Side-chain preferences of a nanobody against an IraD/Gp25-like protein

The target was an IraD/Gp25-like domain-containing protein, possibly a single domain of it. Its site combined a helical face, largely nonpolar with charged borders, and a neighboring strand whose backbone was open to hydrogen bonding.

Target sequence: MNGVNNRTGKRLSGVAHLRQSVSDILTTPIGSRVLVRDYGSDLFSLVDNPRDDLTRLQIIAASATALARWETRLKVRRVLVSFPEGESGCVLDIEGINKETNLPVRTGDITIYGKQL

Starting nanobody: QVQLQESGGGLVQPGGSLRLSCAASGFTFSNVGMSWVRQAPGEGREWVSVILSDGRRTYYVDSVKGRFTIARDNVKNTLYLLMDSLKSDDTAVYYCAKFEKLSSQYYDLYWGQGTQVTVSS

In silico complex, binder last:
Amino acid sequence: MNGVNNRTGKRLSGVAHLRQSVSDILTTPIGSRVLVRDYGSDLFSLVDNPRDDLTRLQIIAASATALARWETRLKVRRVLVSFPEGESGCVLDIEGINKETNLPVRTGDITIYGKQL
Amino acid sequence: QVQLQESGGGLVQPGGSLRLSCAASGFTFSNVGMSWVRQAPGEGREWVSVILSDGRRTYYVDSVKGRFTIARDNVKNTLYLLMDSLKSDDTAVYYCAKFEKLSSQYYDLYWGQGTQVTVSS
Repeated sequence: MNGVNNRTGKRLSGVAHLRQSVSDILTTPIGSRVLVRDYGSDLFSLVDNPRDDLTRLQIIAASATALARWETRLKVRRVLVSFPEGESGCVLDIEGINKETNLPVRTGDITIYGKQL
Repeated sequence: QVQLQESGGGLVQPGGSLRLSCAASGFTFSNVGMSWVRQAPGEGREWVSVILSDGRRTYYVDSVKGRFTIARDNVKNTLYLLMDSLKSDDTAVYYCAKFEKLSSQYYDLYWGQGTQVTVSS
């Protein structure tokens, strides 16, 4: 599946579209899409929990299952979970295999915002 | 050489019980957090439960709380899921999953092949 680069008229590669899908799934709270209310992830319910190993595993499990549900072209291999100092939320980097090409895919700097209090 | 082999699935009537097992090899099981994940027919994957490496801290999604118990035996390198009060909605392929901490931030993920659980009258 390809997007279109509006600057050149060339189609975006399948990899670029896959990266956009990964970021969109993880950064969309479940229930926030009117037409597809179960689309996205429940990461936003997790990122304000204590920053411990259980919370990290919950974030990883939630990320992997959301991607497996909504982006079936991707086999997730590795997740990086970062907790920025002085800020709520987390930053995710996803490493996986594109099942259609058998080539590695990475997409990083996926920010899950926490409550701003 | 990491291997996760699930077993114990089968056909069971509603209200019944099953114990799933996941035999682990090729890594130091006692150092690794583990999870059960399921995929129902026509549905996406749903994580079910998580257990930390020491077996003391666990977590369950609301739909299985009070009915399912995750446990591990670090001597036998085996993960368990004890399922009670089974409902037709529990019909799924159940996967054992390893979440290995590589550093404070990086986790490596590995999934087993799955075992089928079917709950029907």

All structures and effects on binding described here were computed, not measured. Numbering runs sequentially along each chain, without an antibody scheme, and residues belong to the binder unless labeled as the target's. Each round edited the incumbent, the best design so far.

At the start, the nanobody's framework and CDR2 lay against the helical face, as did Phe99 of CDR3. Further along CDR3, Gln105, Tyr107 and Leu109 made backbone hydrogen bonds to the target strand.

In round 1, Y106K+Y107I was disfavored by the calculation. Tyr106 had rested on target Arg78 and Leu80, and Tyr107 on target Arg56, Leu57 and Ile60. The variant could not be placed reliably, so the loss of aromatic packing was only a plausible cause.

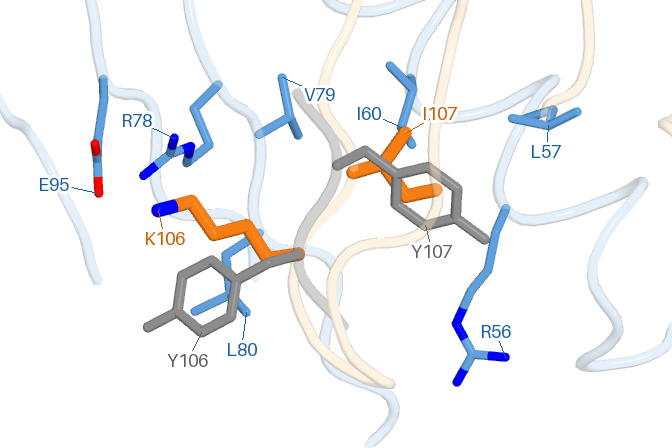
Y107I+Y106K laid onto the earlier pose, with old side chains gray, new ones orange, and target residues including Ile60 and Leu80 blue. In every panel, a dashed line is a polar contact in that particular model; the text goes by what most predictions agree on, which may be fewer bonds.

Round 2 tried L52T+L109I, and predicted affinity rose sharply, making this the incumbent. In CDR2, Leu52 had touched target Asp53, Leu54 and Leu57, whereas Thr52 met only Leu54. Ile109 left target Arg78 but kept Ile60, Val79 and the backbone bond to Arg77. Trp47 also gained a hydrogen bond to target Asp42. Beta-branched isoleucine may have suited the strand pairing, though neither edit was tested alone.

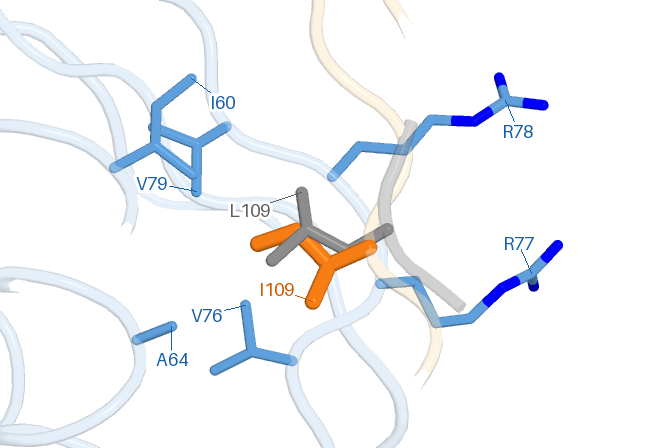
L109I beside target Ile60, Arg77 and Val79.

Round 3, K101R+D108V+I109L, brought a large predicted loss. Arg101 formed a salt bridge with target Asp53, and Val108 stayed against target Arg78 without aspartate's complementary charge. Leu109 lost isoleucine's packing and backbone bond, while Trp111 left target Ala64, suggesting that this end of CDR3 had loosened.

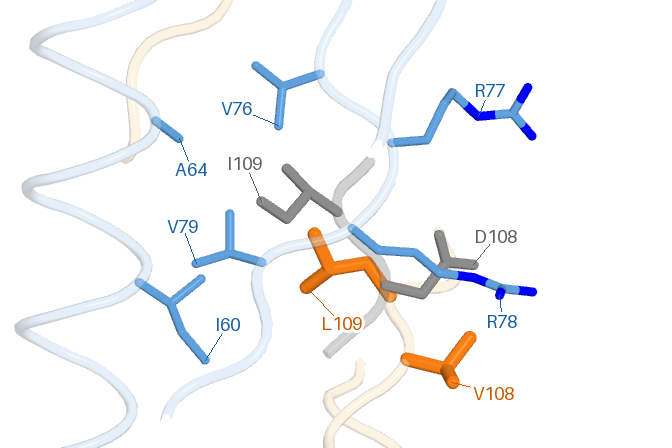
I109L+D108V near target Ile60, Arg77 and Arg78.

In round 4, Y59A+Y106S was predicted to boost binding and was carried forward. Ala59 in CDR2 kept target Gln58 and added Leu54. Ser106 held target Leu80 but gave up tyrosine's hydrogen bond to Glu95. Elsewhere, Val50 reached target Gln58 and Ser104 hydrogen-bonded to target Arg56, so removing bulk may have let the loops settle closer.

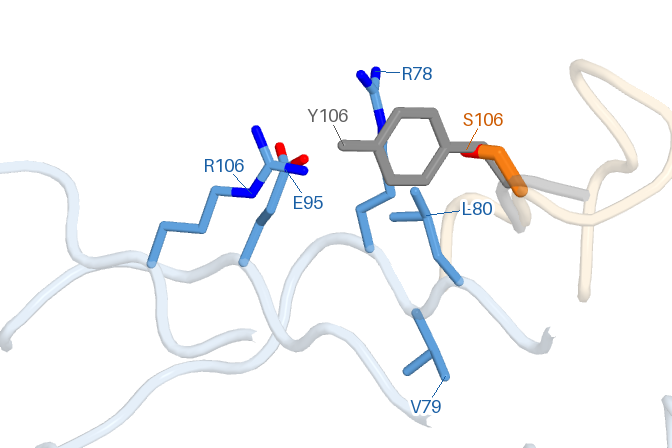
Y106S beside target Leu80 and Glu95.

Round 5's I51P+F99Y left predicted affinity about level, and the incumbent stayed. Position 51 remained marginal to the interface, and Tyr99 covered target Leu57, Ile60 and Ala61 as phenylalanine had. Either ring apparently fitted this nonpolar patch.

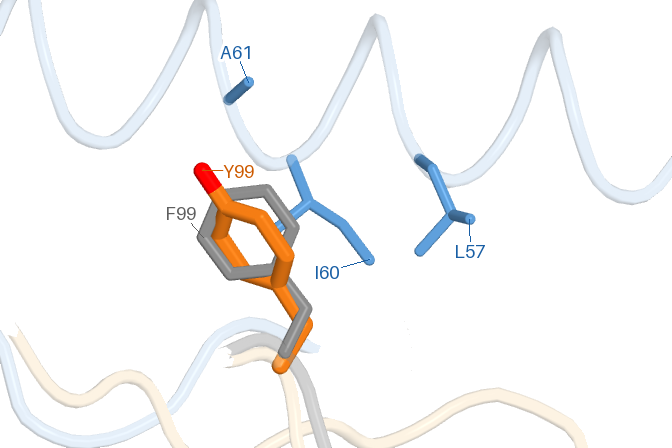
F99Y against target Leu57, Ile60 and Ala61.

With G33N+S35W+S106W, round 6 ranked worse. In CDR1, two glancing contacts became fuller ones, Asn33 on target Leu57 and Trp35 on target Ala61 and Ala64. Trp106 spread across the target strands. However, Val50 and Thr52 lost their hold on the helical face, so the added bulk may have displaced CDR2.

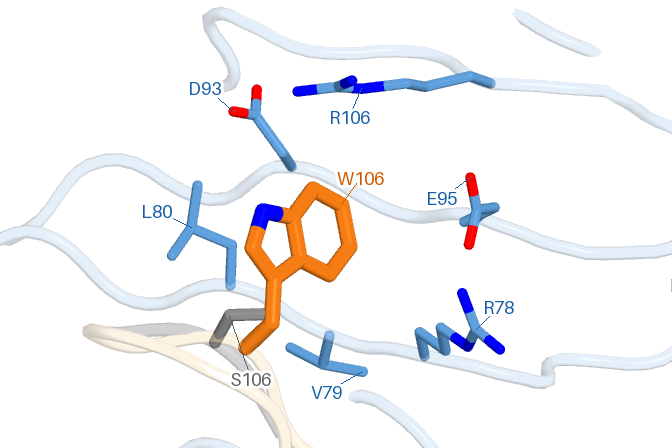
S106W over target Arg78, Leu80, Asp93 and Glu95.

In round 7, Q105A+Y107L+I109Q made predicted affinity fall steeply. The backbone bonds to target Val81, Val79 and Arg77 all disappeared. Ala105 moved onto target Arg56, Leu107 only grazed target Ile60, and polar Gln109 bonded to the backbone of target Val76. CDR3 appeared to have slipped from its strand pairing.

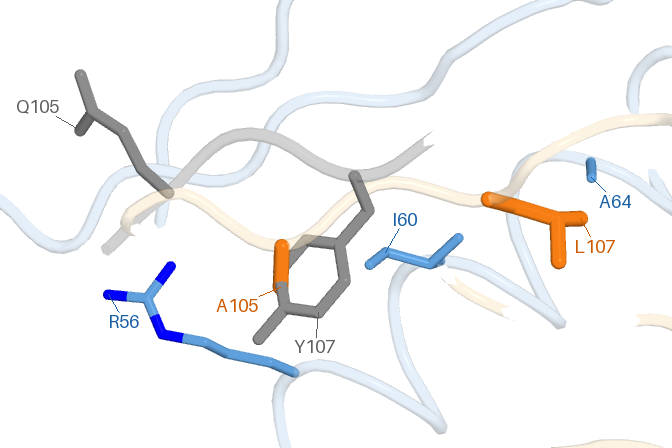
Y107L+Q105A near target Arg56, Ile60 and Ala64, with the old binder laid onto the new pose.

Round 8, K101A+L102T, ranked about the same and was not kept. Ala101 gave up lysine's salt bridge to target Asp53, and Thr102 scarcely reached target Arg78, where leucine had packed. Both CDR3 contacts seemed dispensable.

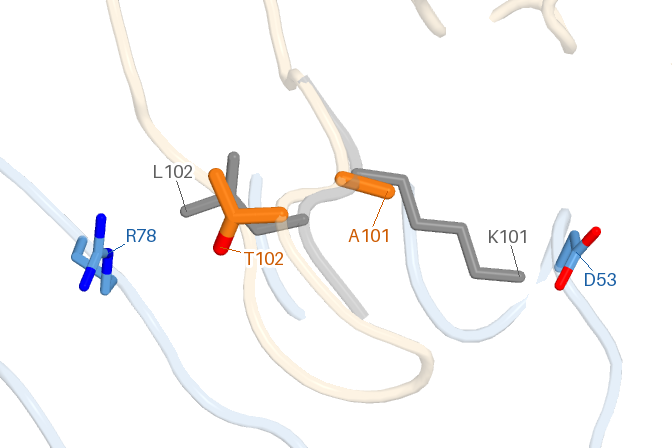
L102T+K101A near target Asp53 and Arg78.

Round 9's G33L+F99L+S106R was strongly disfavored by the calculation. No dependable pose emerged to explain why. The edits removed the ring lying on target Leu57, Ile60 and Ala61, enlarged a glycine beside that patch, and put a positive charge near target Leu80. Any of these could have contributed.

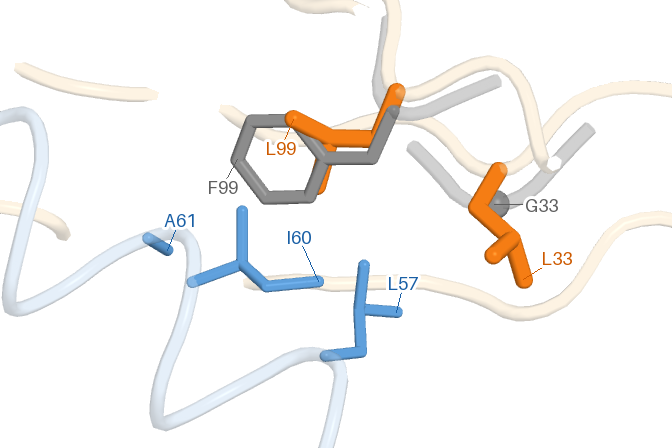
F99L+G33L beside target Leu57, Ile60 and Ala61.

In round 10, V50L+S106F+D108Q was predicted to diminish binding greatly. Leu50 extended valine's contacts to target Ala61, and Phe106 reached beyond target Leu80 to target Arg106. Gln108 replaced a salt bridge to target Arg78 with a hydrogen bond, while Glu43 and Lys101 lost their salt bridges too. Crowding at position 50 or weaker charge pairing may have outweighed the added packing.

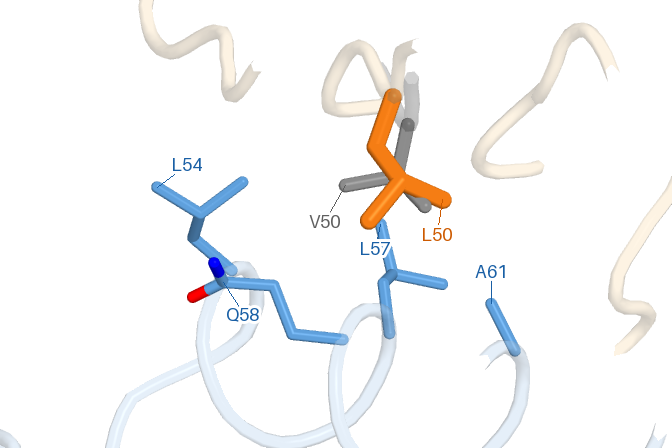
V50L among target Leu57, Gln58 and Ala61.

Round 11 introduced R56S+Q105G+S106Y, a predicted gain that became the incumbent. Binder position 56 had no stable contact before or after, and Gly105 lost the backbone bond to target Val81. Where serine had met only target Leu80, Tyr106 also covered target Arg78, Val79, Asp93 and Glu95. A ring with a polar tip suits such a mixed surface, although its contribution was not isolated.

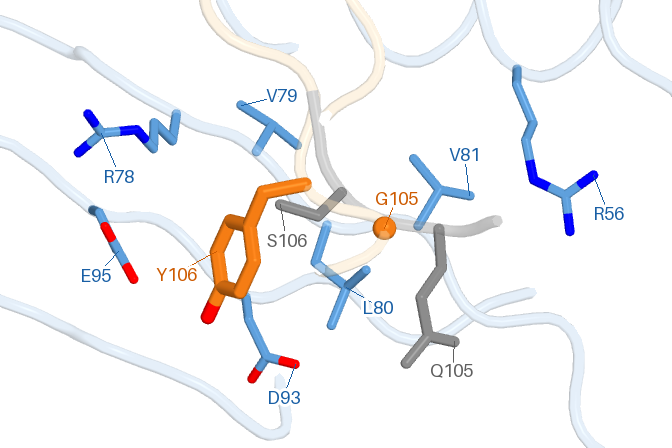
S106Y+Q105G along target Arg78, Leu80, Val81 and Glu95.

Round 12, S35M+V50Y+Y106F, ranked far worse. Phe106 retained tyrosine's partners, and Met35 pressed on target Ala61, which serine had only brushed. Tyr50 exchanged target Gln58 for Leu54, while Trp47 lost target Asp42 and Ala62. This pointed tentatively to crowding on the helical face.

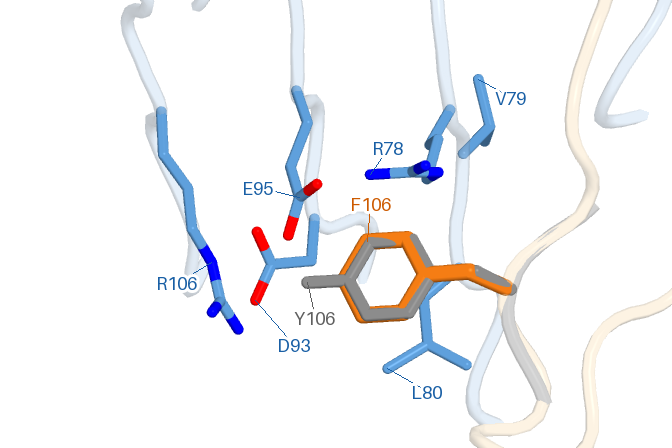
Y106F over target Arg78, Leu80 and Glu95.

For Y106R+Y107E+D108W in round 13, predicted affinity fell sharply. The binder's new Arg106 paired with target Glu95 but approached the like charges of target Arg78 and Arg106. Glu107 kept its backbone bond yet set a charge against nonpolar target Ile60. Trp108 traded the salt bridge for packing along the strand, and Ile109 lost its backbone bond. Mismatched charge and disturbed pairing were both plausible costs.

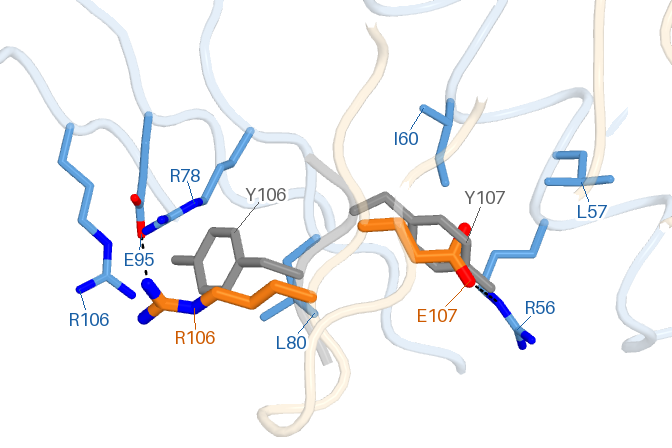
Y107E+Y106R near target Ile60, Arg78, Glu95 and Arg106.

Round 14's A59I+S104W gave a predicted loss. Ile59 touched target Leu54 and Gln58 just as alanine had, and position 104 still only skimmed target Leu80. Trp47 and Val50 both left target Gln58, perhaps pushed off by isoleucine. CDR3 regained contacts, however, so the explanation was uncertain.

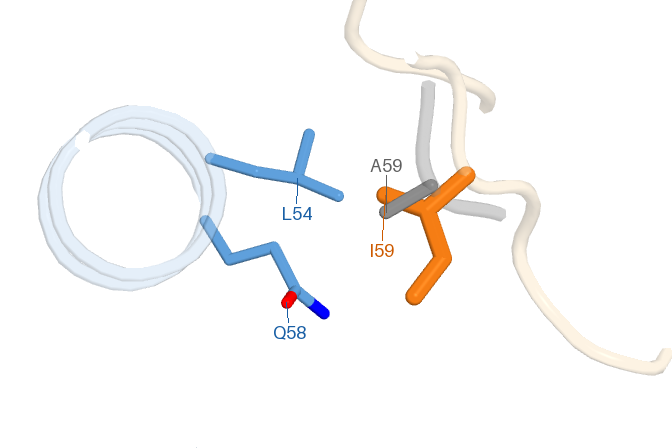
A59I beside target Leu54 and Gln58.

In round 15, G33S+Y107F produced no clear predicted change and was set aside. Ser33 made fuller contact with target Leu57. Phe107 lost target Arg56 but preserved Leu57, Ile60 and the backbone bond to Val79, suggesting that the ring mattered more than its hydroxyl.

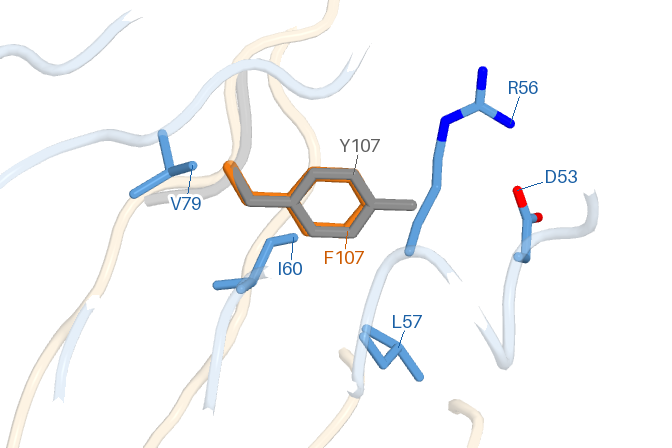
Y107F against target Arg56, Leu57, Ile60 and Val79.

Round 16 tested V50Y+I109E, which the calculation heavily disfavored. Val50 had fitted against target Leu57 and Gln58, and Ile109 against target Ile60. A bulky ring and a partly buried charge could each have disrupted these contacts, but the variant had no trustworthy pose to show it.

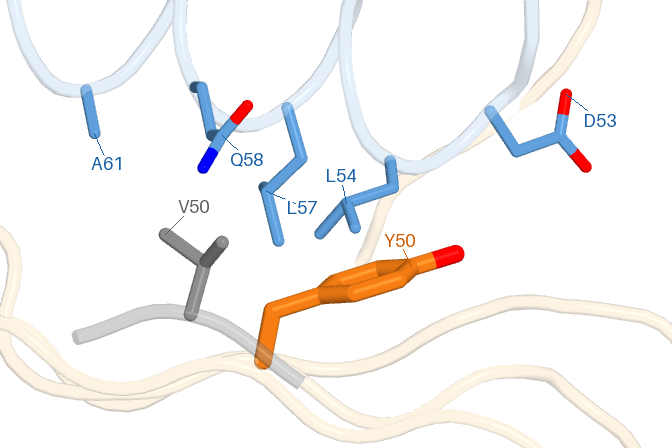
V50Y near target Leu54, Leu57 and Gln58.

After R57K+D108S in round 17, predicted affinity was essentially unchanged, and the incumbent remained. Lys57 in CDR2 reproduced arginine's salt bridge to target Asp52 and its contact with target Leu54. Ser108 lost the bridge to target Arg78 at no evident cost, so losing that bridge probably did not by itself explain rounds 10 and 13.

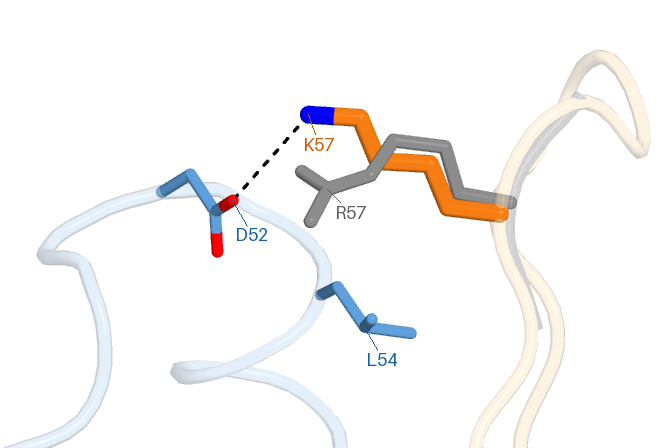
R57K beside target Asp52 and Leu54.

Round 18, V50A+Y106S, led to a large predicted loss. Ala50 hardly reached the helical face, Ser106 retained only target Arg78, and Tyr107 left target Leu57. Y106S had been part of a predicted gain in round 4, so the cost probably lay in shrinking Val50 or in the changed surroundings of position 106.

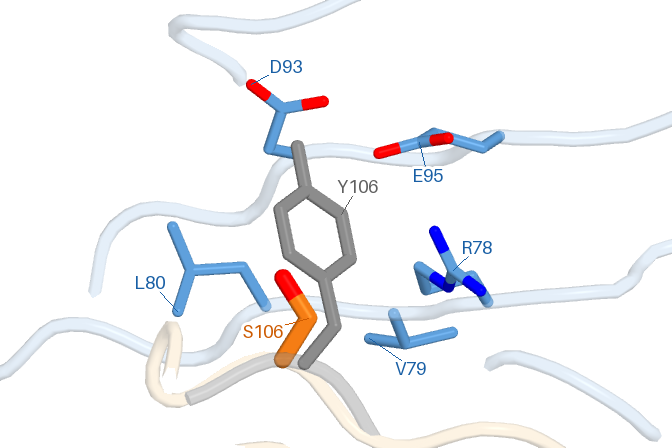
Y106S near target Arg78, Leu80, Asp93 and Glu95.

In round 19, L102K+S104A+Y107G ranked much worse. Positions 102 and 104 lost only faint contacts. Gly107, however, lost tyrosine's packing on target Arg56, Leu57 and Ile60 and the backbone bond to Val79, while Tyr106 partly withdrew from the strands. Replacing a ring with flexible glycine likely unseated the loop.

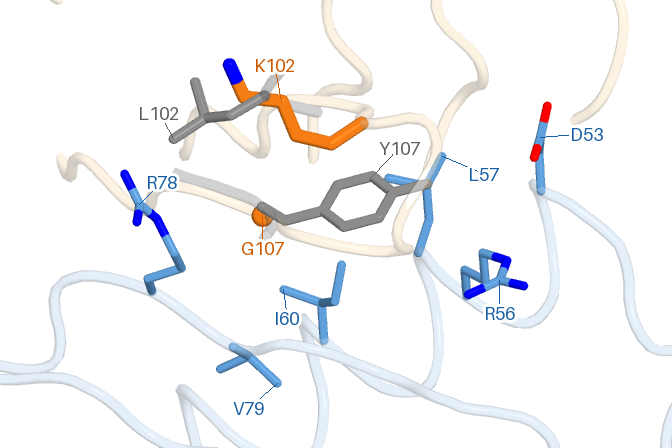
Y107G+L102K near target Leu57, Ile60, Arg78 and Val79.

The best design overall came from round 11 and ranked far better than the start, with a confidently predicted interface. It carried L52T+R56S+Y59A+Q105G+L109I, position 106 having returned to tyrosine.

Final nanobody: QVQLQESGGGLVQPGGSLRLSCAASGFTFSNVGMSWVRQAPGEGREWVSVITSDGSRTAYVDSVKGRFTIARDNVKNTLYLLMDSLKSDDTAVYYCAKFEKLSSGYYDIYWGQGTQVTVSS

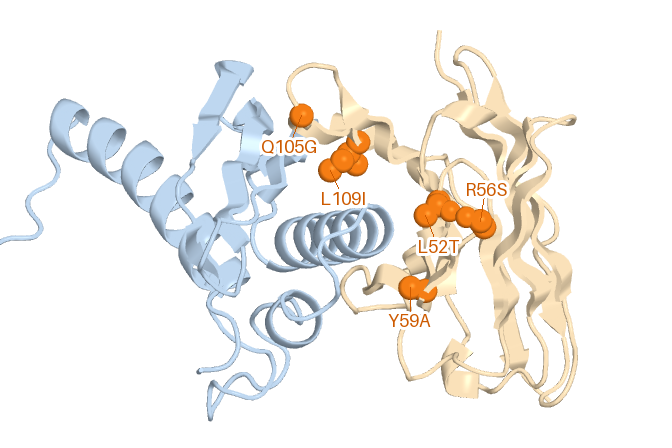
The whole final complex, with the target pale blue, the binder pale orange and side chains that differ from the start as orange spheres.

The predictions favored a binder whose CDR3 paired with the backbone of target Arg77 and Val79 while covering target Leu57 and Ile60. That meant aromatic rings at 99 and 107, either phenylalanine or tyrosine, and isoleucine at 109. Tyrosine at 106 covered the strands broadly, though serine served in one setting. On the helical face, the preferred set was compact Val50, Thr52 and Ala59, supported by framework Val37, Arg45, Trp47 and Trp111, with a positive residue at 57 facing target Asp52. The salt bridges from 101 and 108 appeared optional.

The calculation disfavored variants that enlarged 35, resized 50, removed the ring at 99 or 107, placed a positive charge at 106, or made 109 polar. Because every round combined edits, these preferences were inferred from patterns across variants.